# Editing a minibinder against Protein takeout

The target is Protein takeout from Obtectomera, or possibly one domain of it.

Target sequence: MPSSILFSVNLVVKHELIGEPVERDGHTYMRMRDYRVKFVPKRVLLHFSNLFNGDKRLGDQMNLFLNENSDLVFNELKESYEKSLSSVFQDVTNKIFNSVPMNKIFPEDE

Starting binder sequence: MSEFMEKAFRALAVLSLLMISGMGLGVDVDPFEFDFGPPKSKGRVFRIDSEDVDVEDVIEDLEELLEDEEVDEDEKEVVRALLELIKKSQ

In silico complex, binder last:
Amino acid sequence: MPSSILFSVNLVVKHELIGEPVERDGHTYMRMRDYRVKFVPKRVLLHFSNLFNGDKRLGDQMNLFLNENSDLVFNELKESYEKSLSSVFQDVTNKIFNSVPMNKIFPEDE
Amino acid sequence: MSEFMEKAFRALAVLSLLMISGMGLGVDVDPFEFDFGPPKSKGRVFRIDSEDVDVEDVIEDLEELLEDEEVDEDEKEVVRALLELIKKSQ
């Protein structure tokens, strides 16, 4: 009887790409230093199922307590999700920035 | 931003939405913000509202890029990687 987590979350998702220009073969490319995904919750509701081996009374009380602090609970739990997305997006965006010169990405950006 | 890169960023937004939805949550995301630049405050921020993101439209746009003679092979490799990830995340 495994426990599981259900969230109802309203999020802003921020993708922060930190890089620097490098010159290569007469073109300027962006070398990515870091990719950060951050979840900024606006509203969080949570429910843990099967707490205390399915004891409904204790489980219901724990869920009430956790929901009184739902933003804090989500902020503690979100990091693994943020890291997973950051890793995937860093890999994909590295392919983009290694293959496409900055002037094709930002053709008139200074 | 080039038309290629606009489609690429919309694809990144779609991928982000799909991966977040796979968390088993009732998640409502709005907006997606992409901030580029050096470590300081001069980054370029792109906001993509969730209403402007449609998975099937993005897939169609990416597939059209693979048939476009003006898109070079390095760019097509990026498009294929994005399509693969989006389809795996559905």

Every structure and every effect on binding described here is computed rather than measured.

## Ala81Gln

The model says Ala81Gln leaves the interface about as strong as in the starting design. Binder Ala81, on helix 3, only grazes target Lys95, whereas the longer glutamine rests against that lysine and forms a hydrogen bond with it. The bond may add little because water can satisfy both groups equally well. The starting design remains the reference, the best design so far and the one that receives the next edit.

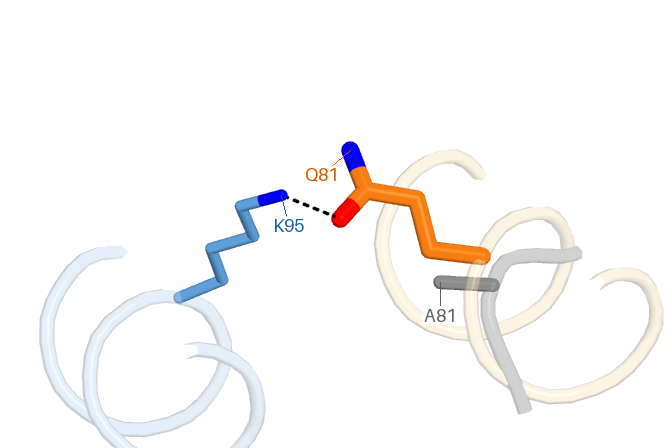
Ala81Gln beside target Lys95, with the old side chain in gray, the new one in orange and the target in blue. In every panel, a dashed line is a polar contact in that particular model; only those that persist from model to model count as bonds in the text.

## Leu15Met/Asp28Pro

Leu15Met/Asp28Pro makes predicted binding much weaker. In the reference, binder Leu15 on helix 1 lies against target Phe89, while loop residue Asp28 hydrogen-bonds to target Asn10 and pairs its backbone with target Val9 and Leu11. The variant cannot be placed reliably on the target. Proline has no amide hydrogen to donate and could disrupt the pairing, although its effect cannot be separated from the methionine's.

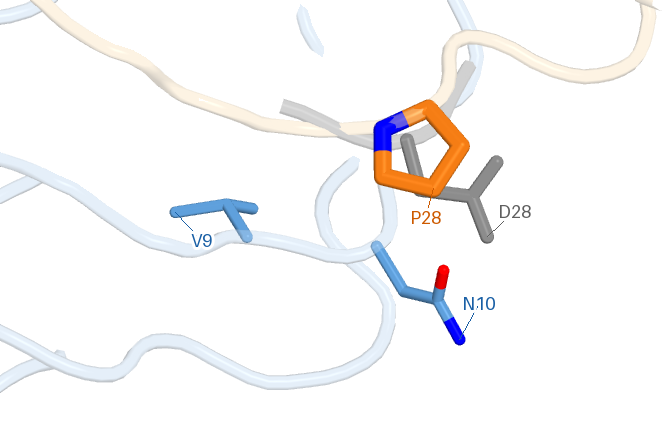
Asp28Pro with target Val9 and Asn10.

## Val29Ala/Arg44Gln

With Val29Ala/Arg44Gln, the binder is predicted to grip the target about as well as before. Shortening loop residue Val29 reduces its packing against target Val13 to a light touch. On binder strand 2, Arg44 gives up a salt bridge to target Asp109, and the glutamine settles against target Phe106. Binder Pro39 also loses target Ile18. These changes may be minor or may offset one another, and neither edit is kept.

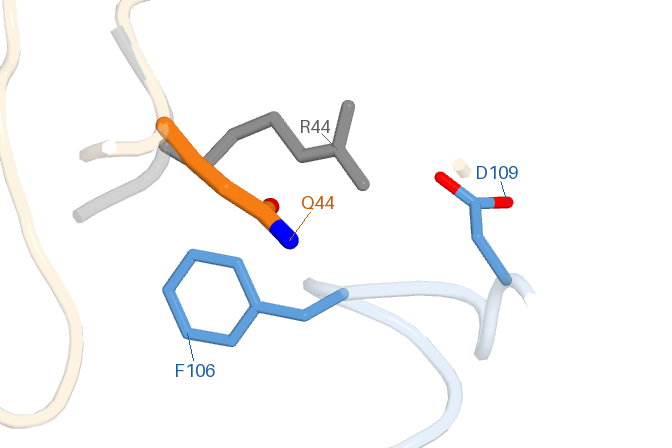
Arg44Gln with target Phe106 and Asp109.

## Phe34Arg/Pro39Tyr

The Phe34Arg/Pro39Tyr variant's predicted affinity falls sharply. Both positions lie on binder strand 1, where Phe34 meets target His15 and Pro39 meets target Ile18. No dependable structure emerges to show the new contacts. Replacing an aromatic ring with a charge may unsettle a strand that pairs with the target, but either edit could be responsible.

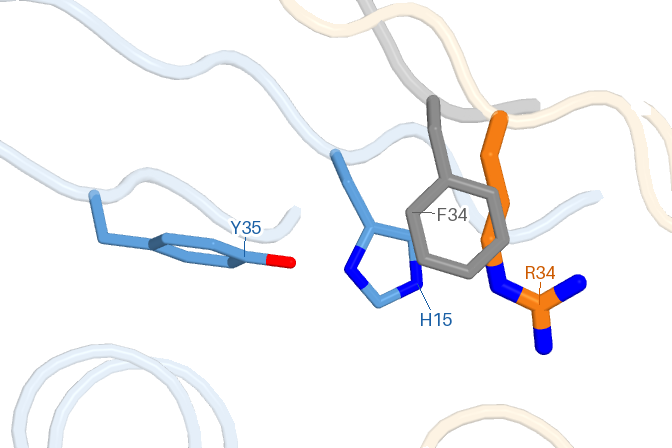
Phe34Arg with target His15 and Tyr35.

## Ser16Ala

Ser16Ala weakens predicted binding. At this helix 1 position, serine and alanine both touch target Phe89, though nearby binder Leu12 loses its contact with target Thr93. The edit removes only a hydroxyl, which suggests that the site benefits from a polar group or from the extra bulk.

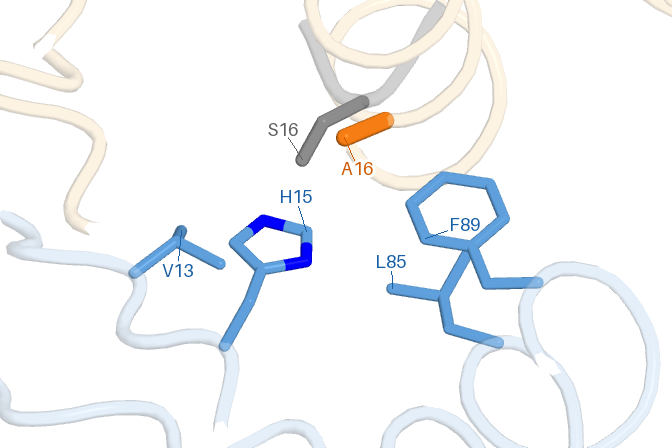
Ser16Ala among target Val13, His15, Leu85 and Phe89.

## Ile20Arg/Arg44Asn/Glu75Leu

The Ile20Arg/Arg44Asn/Glu75Leu variant is expected to bind far less tightly than the reference. Binder Ile20, on helix 1, normally sits against target Phe39 and Leu85. Binder Arg44 and Glu75, the latter on helix 3, form salt bridges with target Asp109 and Lys104, respectively. The variant's placement is uncertain, but putting a charge on a nonpolar patch while removing those ion pairs plausibly explains the loss.

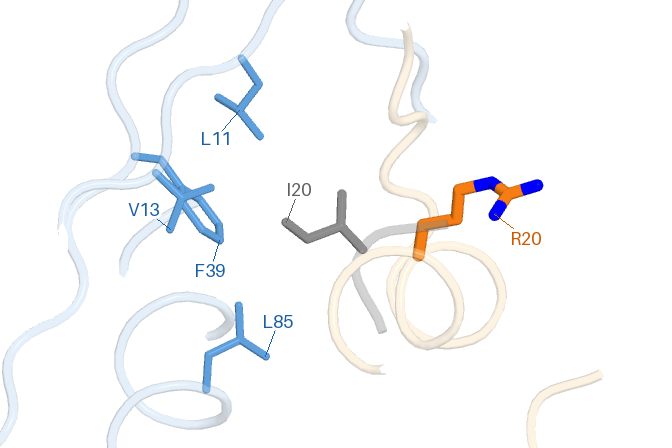
Ile20Arg among target Leu11, Val13, Phe39 and Leu85.

## Glu33Asn

The model says Glu33Asn weakens the interface. Binder Glu33, on strand 1, lies along target Lys14 and makes backbone hydrogen bonds with target Val13 and His15. Asparagine merely brushes this stretch. Elsewhere, binder Pro39 loses target Ile18, while binder Arg44 gains a hydrogen bond to the backbone of target Pro107. Asparagine is shorter, uncharged and less suited to strands, which may be how a side-chain edit comes to loosen backbone pairing.

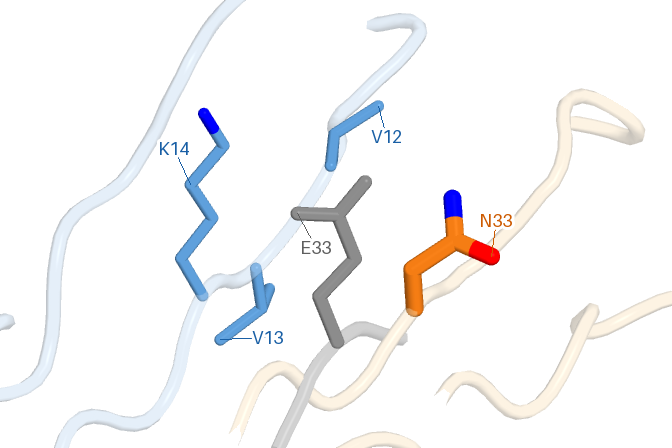
Glu33Asn with target Val12, Val13 and Lys14.

## Leu25Val/Val29Ile

Leu25Val/Val29Ile makes computed binding weaker. Locally, these loop edits look harmless: binder Val25 keeps target Phe7 and adds target Leu6, and binder Ile29 still meets target Val13. Farther off, binder Leu12, Phe32 and Phe46 lose their respective contacts with target Thr93, Val13 and Phe106. Even conservative edits, it seems, can shift how the whole binder sits.

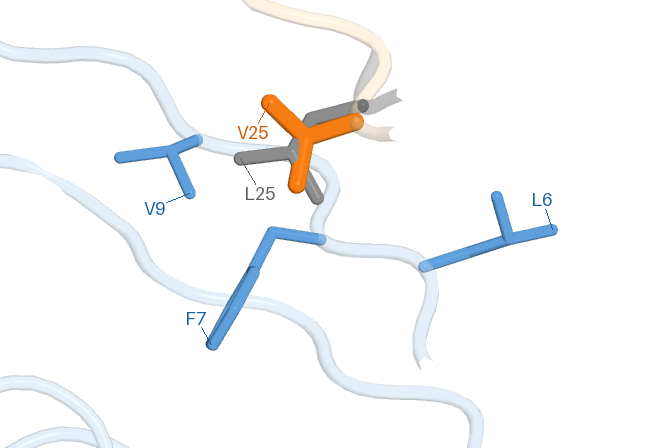
Leu25Val with target Leu6, Phe7 and Val9.

## Met1Leu/Ile20Asp

With Met1Leu/Ile20Asp, the binder's predicted grip is worse. Binder Met1, at the chain's tip, only skims target Ile105 and Pro107, whereas Ile20 rests on target Phe39 and Leu85. A carboxylate facing those oily side chains is the likelier cause, but the edits come together and yield no trustworthy bound structure.

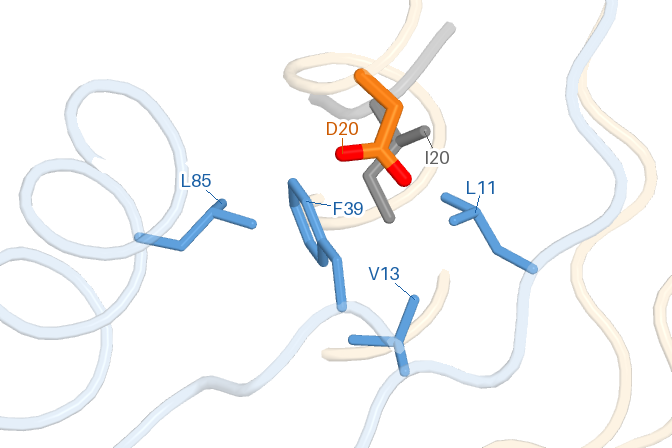
Ile20Asp among target Leu11, Val13, Phe39 and Leu85.

## Met5Trp/Glu33Ser/Glu75Val

The Met5Trp/Glu33Ser/Glu75Val variant's computed affinity drops steeply. In the reference, binder Met5 on helix 1 fits against target Ile96 and Ile105, where a rigid tryptophan may be too large. The other edits remove the glutamates that meet target Lys14 and Lys104. The model cannot settle on a bound arrangement, and any of the three could contribute.

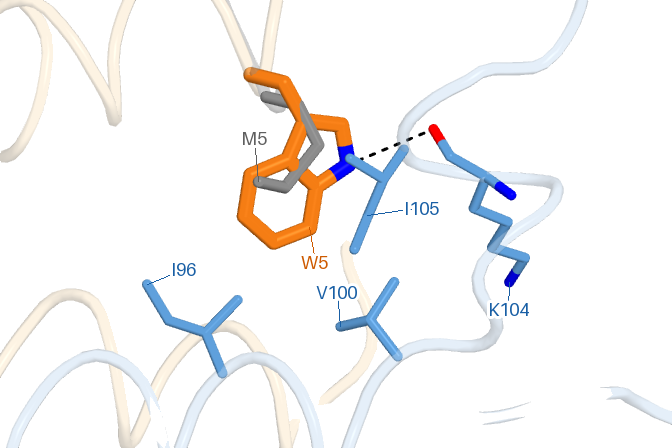
Met5Trp among target Ile96, Val100, Lys104 and Ile105.

## Met19Glu

Met19Glu has essentially no effect on predicted binding. On helix 1, glutamate touches target Leu85 and Val88 just as methionine does. Binder Leu12 also gains target Ile96, and binder Leu25 gains target Tyr81. Perhaps the glutamate's carbon stem does the packing while its charge stays in water. The edit is not carried forward.

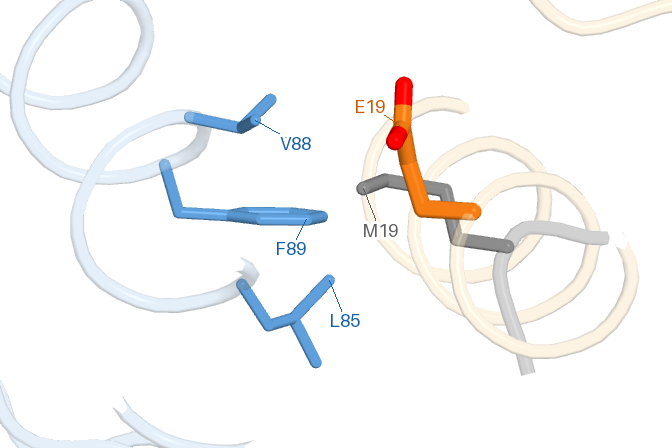
Met19Glu with target Leu85, Val88 and Phe89.

## Gly26Trp

The Gly26Trp variant is predicted to bind about as tightly as the reference. This loop position keeps its backbone hydrogen bonds with target Phe7 and Val9, and the large ring finds no new packing. Bulk without a partner appears to buy nothing, and the reference stays unchanged.

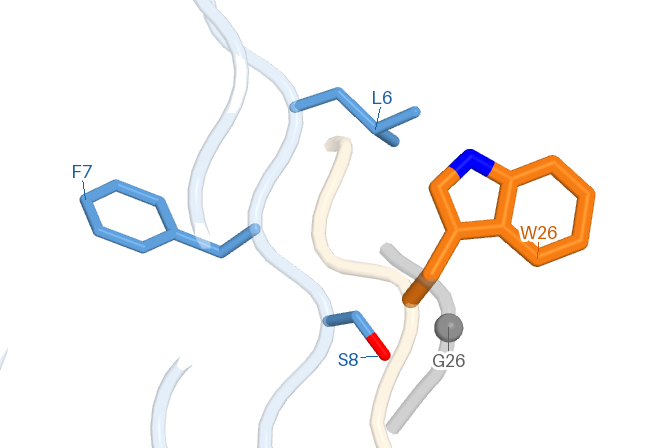
Gly26Trp with target Leu6, Phe7 and Ser8.

## Phe34Thr/Val78Ile

The model says Phe34Thr/Val78Ile greatly weakens the interface. Threonine removes the binder ring that lies on target His15, and isoleucine enlarges a helix 3 residue that already touches target Lys95 and Ile96. The new contacts are too uncertain to read. Both variants that replace Phe34 fare very poorly, hinting that its ring matters, though neither isolates it.

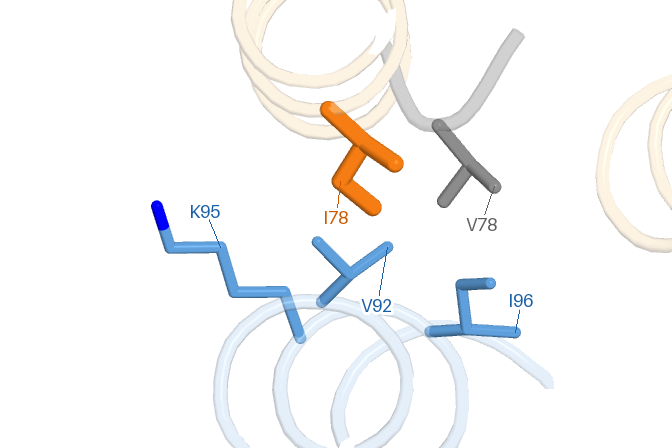
Val78Ile with target Val92, Lys95 and Ile96.

## Pro39Trp

Pro39Trp makes predicted binding stronger. On strand 1, proline touches target Ile18, but tryptophan reaches a broader patch of target Pro21, Thr28, Met30 and Met102. Covering this mostly nonpolar surface with a wide ring probably drives the gain.

Other contacts shift too. Binder Ser2 pairs its backbone with target Ile105, and binder Phe9 meets target Leu17 and Phe97. Binder Leu12 and Phe46 lose target Thr93 and Phe106, respectively, and binder Gly37 loses its backbone bond to target Leu17. This variant becomes the reference.

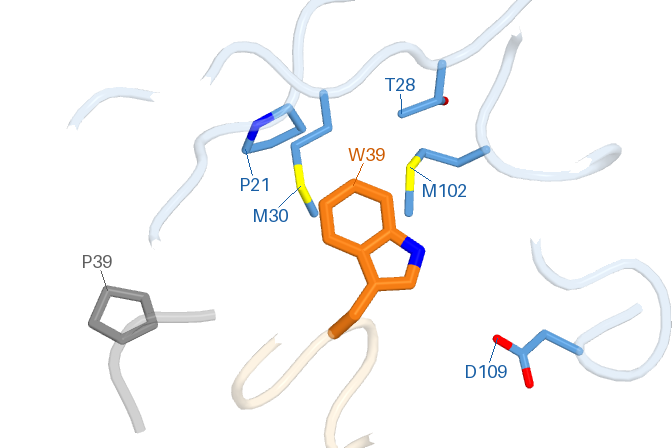
Pro39Trp with target Pro21, Thr28, Met30, Met102 and Asp109, the old binder overlaid on the new pose.

## Gly26Pro/Pro31Arg

With Gly26Pro/Pro31Arg, the binder is predicted to grip better than the Pro39Trp reference. Loop position 26 trades a backbone hydrogen bond with target Val9 for packing against target Phe7. On strand 1, Arg31 retains proline's contact with target Val12 and its backbone bond to target Val13, although it brings a positive charge near target Lys42.

Between the edits, binder Val27 gains target Val9, and binder Asp30 exchanges a backbone hydrogen bond to target Lys42 for packing and a salt bridge. A better-seated loop may outweigh the repulsion. Neither edit can be credited alone, and both are carried forward.

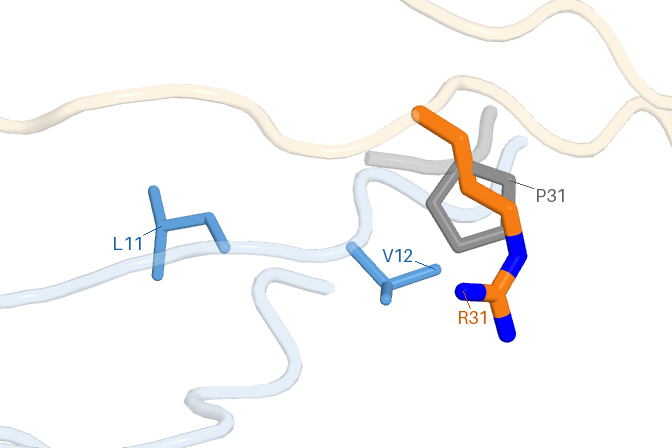
Pro31Arg with target Leu11 and Val12.

## Phe9Ile/Ser16His/Gly43Glu

The Phe9Ile/Ser16His/Gly43Glu variant's predicted affinity increases. In the current reference, binder Ser16 hydrogen-bonds to target His15 and touches target Phe89. Histidine does both and also reaches target Val13, which fits the earlier hint that this site favors polarity or bulk.

On the same helix, Ile9 loses phenylalanine's contact with target Leu17, while position 43 on strand 2 has no lasting target contact before or after. Binder Met5 gains target Phe97 and binder Phe46 regains target Phe106, but binder Ile20 loses target Val13, Phe39 and Leu85. Histidine is a plausible contributor, though it is not tested alone. All three edits enter the reference.

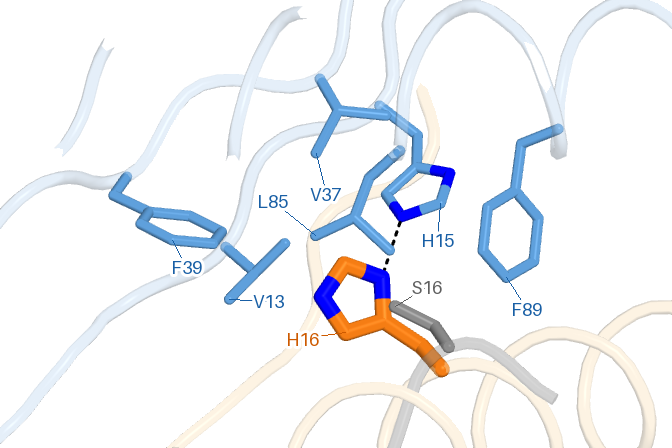
Ser16His among target Val13, His15, Val37, Phe39, Leu85 and Phe89.

## Leu12Gln/Phe32Gly

Leu12Gln/Phe32Gly severely weakens predicted binding. Binder Leu12 on helix 1 leans on target Phe89, and binder Phe32 on strand 1 covers target Val13. The variant has no reliable docked structure. Making one hydrophobic contact polar and replacing the other with flexible glycine probably costs both packing and strand stability. Neither edit is kept.

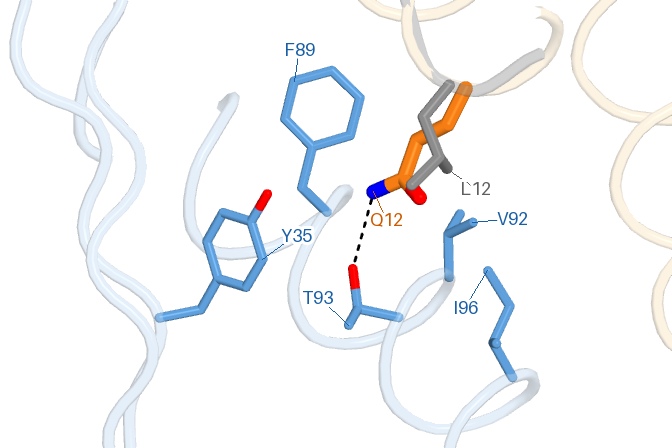
Leu12Gln among target Tyr35, Phe89, Val92, Thr93 and Ile96.

## Phe9Ile/Ser16His/Gly26Pro/Pro31Arg/Pro39Trp/Gly43Glu

The best design overall combines these six edits. It is predicted to bind far better than the starting design, and its interface is modelled with confidence.

Final binder sequence: MSEFMEKAIRALAVLHLLMISGMGLPVDVDRFEFDFGPWKSKERVFRIDSEDVDVEDVIEDLEELLEDEEVDEDEKEVVRALLELIKKSQ

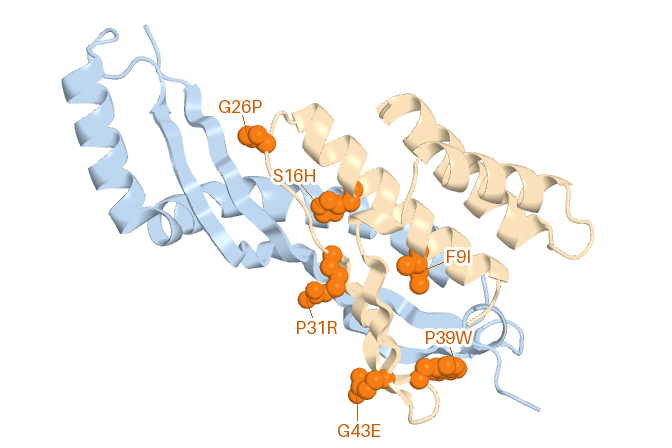
The final complex, with the target in pale blue, the binder in pale orange and the side chains that differ from the start as orange spheres.

## What this target wants from a binder

The predictions favor an extended backbone that pairs with the target's strand. Binder residues 28, 30, 31, 33 and 35 hydrogen-bond along target Val9 to Leu17. Alongside, binder Phe32 and Phe34 cover target Val13 and His15, and the acidic binder residues Asp30 and Glu33 meet target Lys42 and Lys14.

They also favor a largely hydrophobic face against the target's helices, supplied by binder Met5, Leu12, Leu15, Met19, Met23, Phe36, Val78 and Leu85. Within that face, position 16 seems to suit a side chain that can both pack and hydrogen-bond. The clearest single gain is tryptophan at binder position 39, near target Thr28 and Met102, while Pro26 and Arg31 are supported only as a pair.

Binder positions 19 and 81 tolerate the polar residues tried, without predicted benefit. The predictions disfavor alanine at binder position 16 and asparagine at 33. Less certainly, because the evidence comes from combined edits, they argue against proline at 28, a charge at 20, a bulky ring at 5, and losing the hydrophobic side chains at 12, 32 and 34.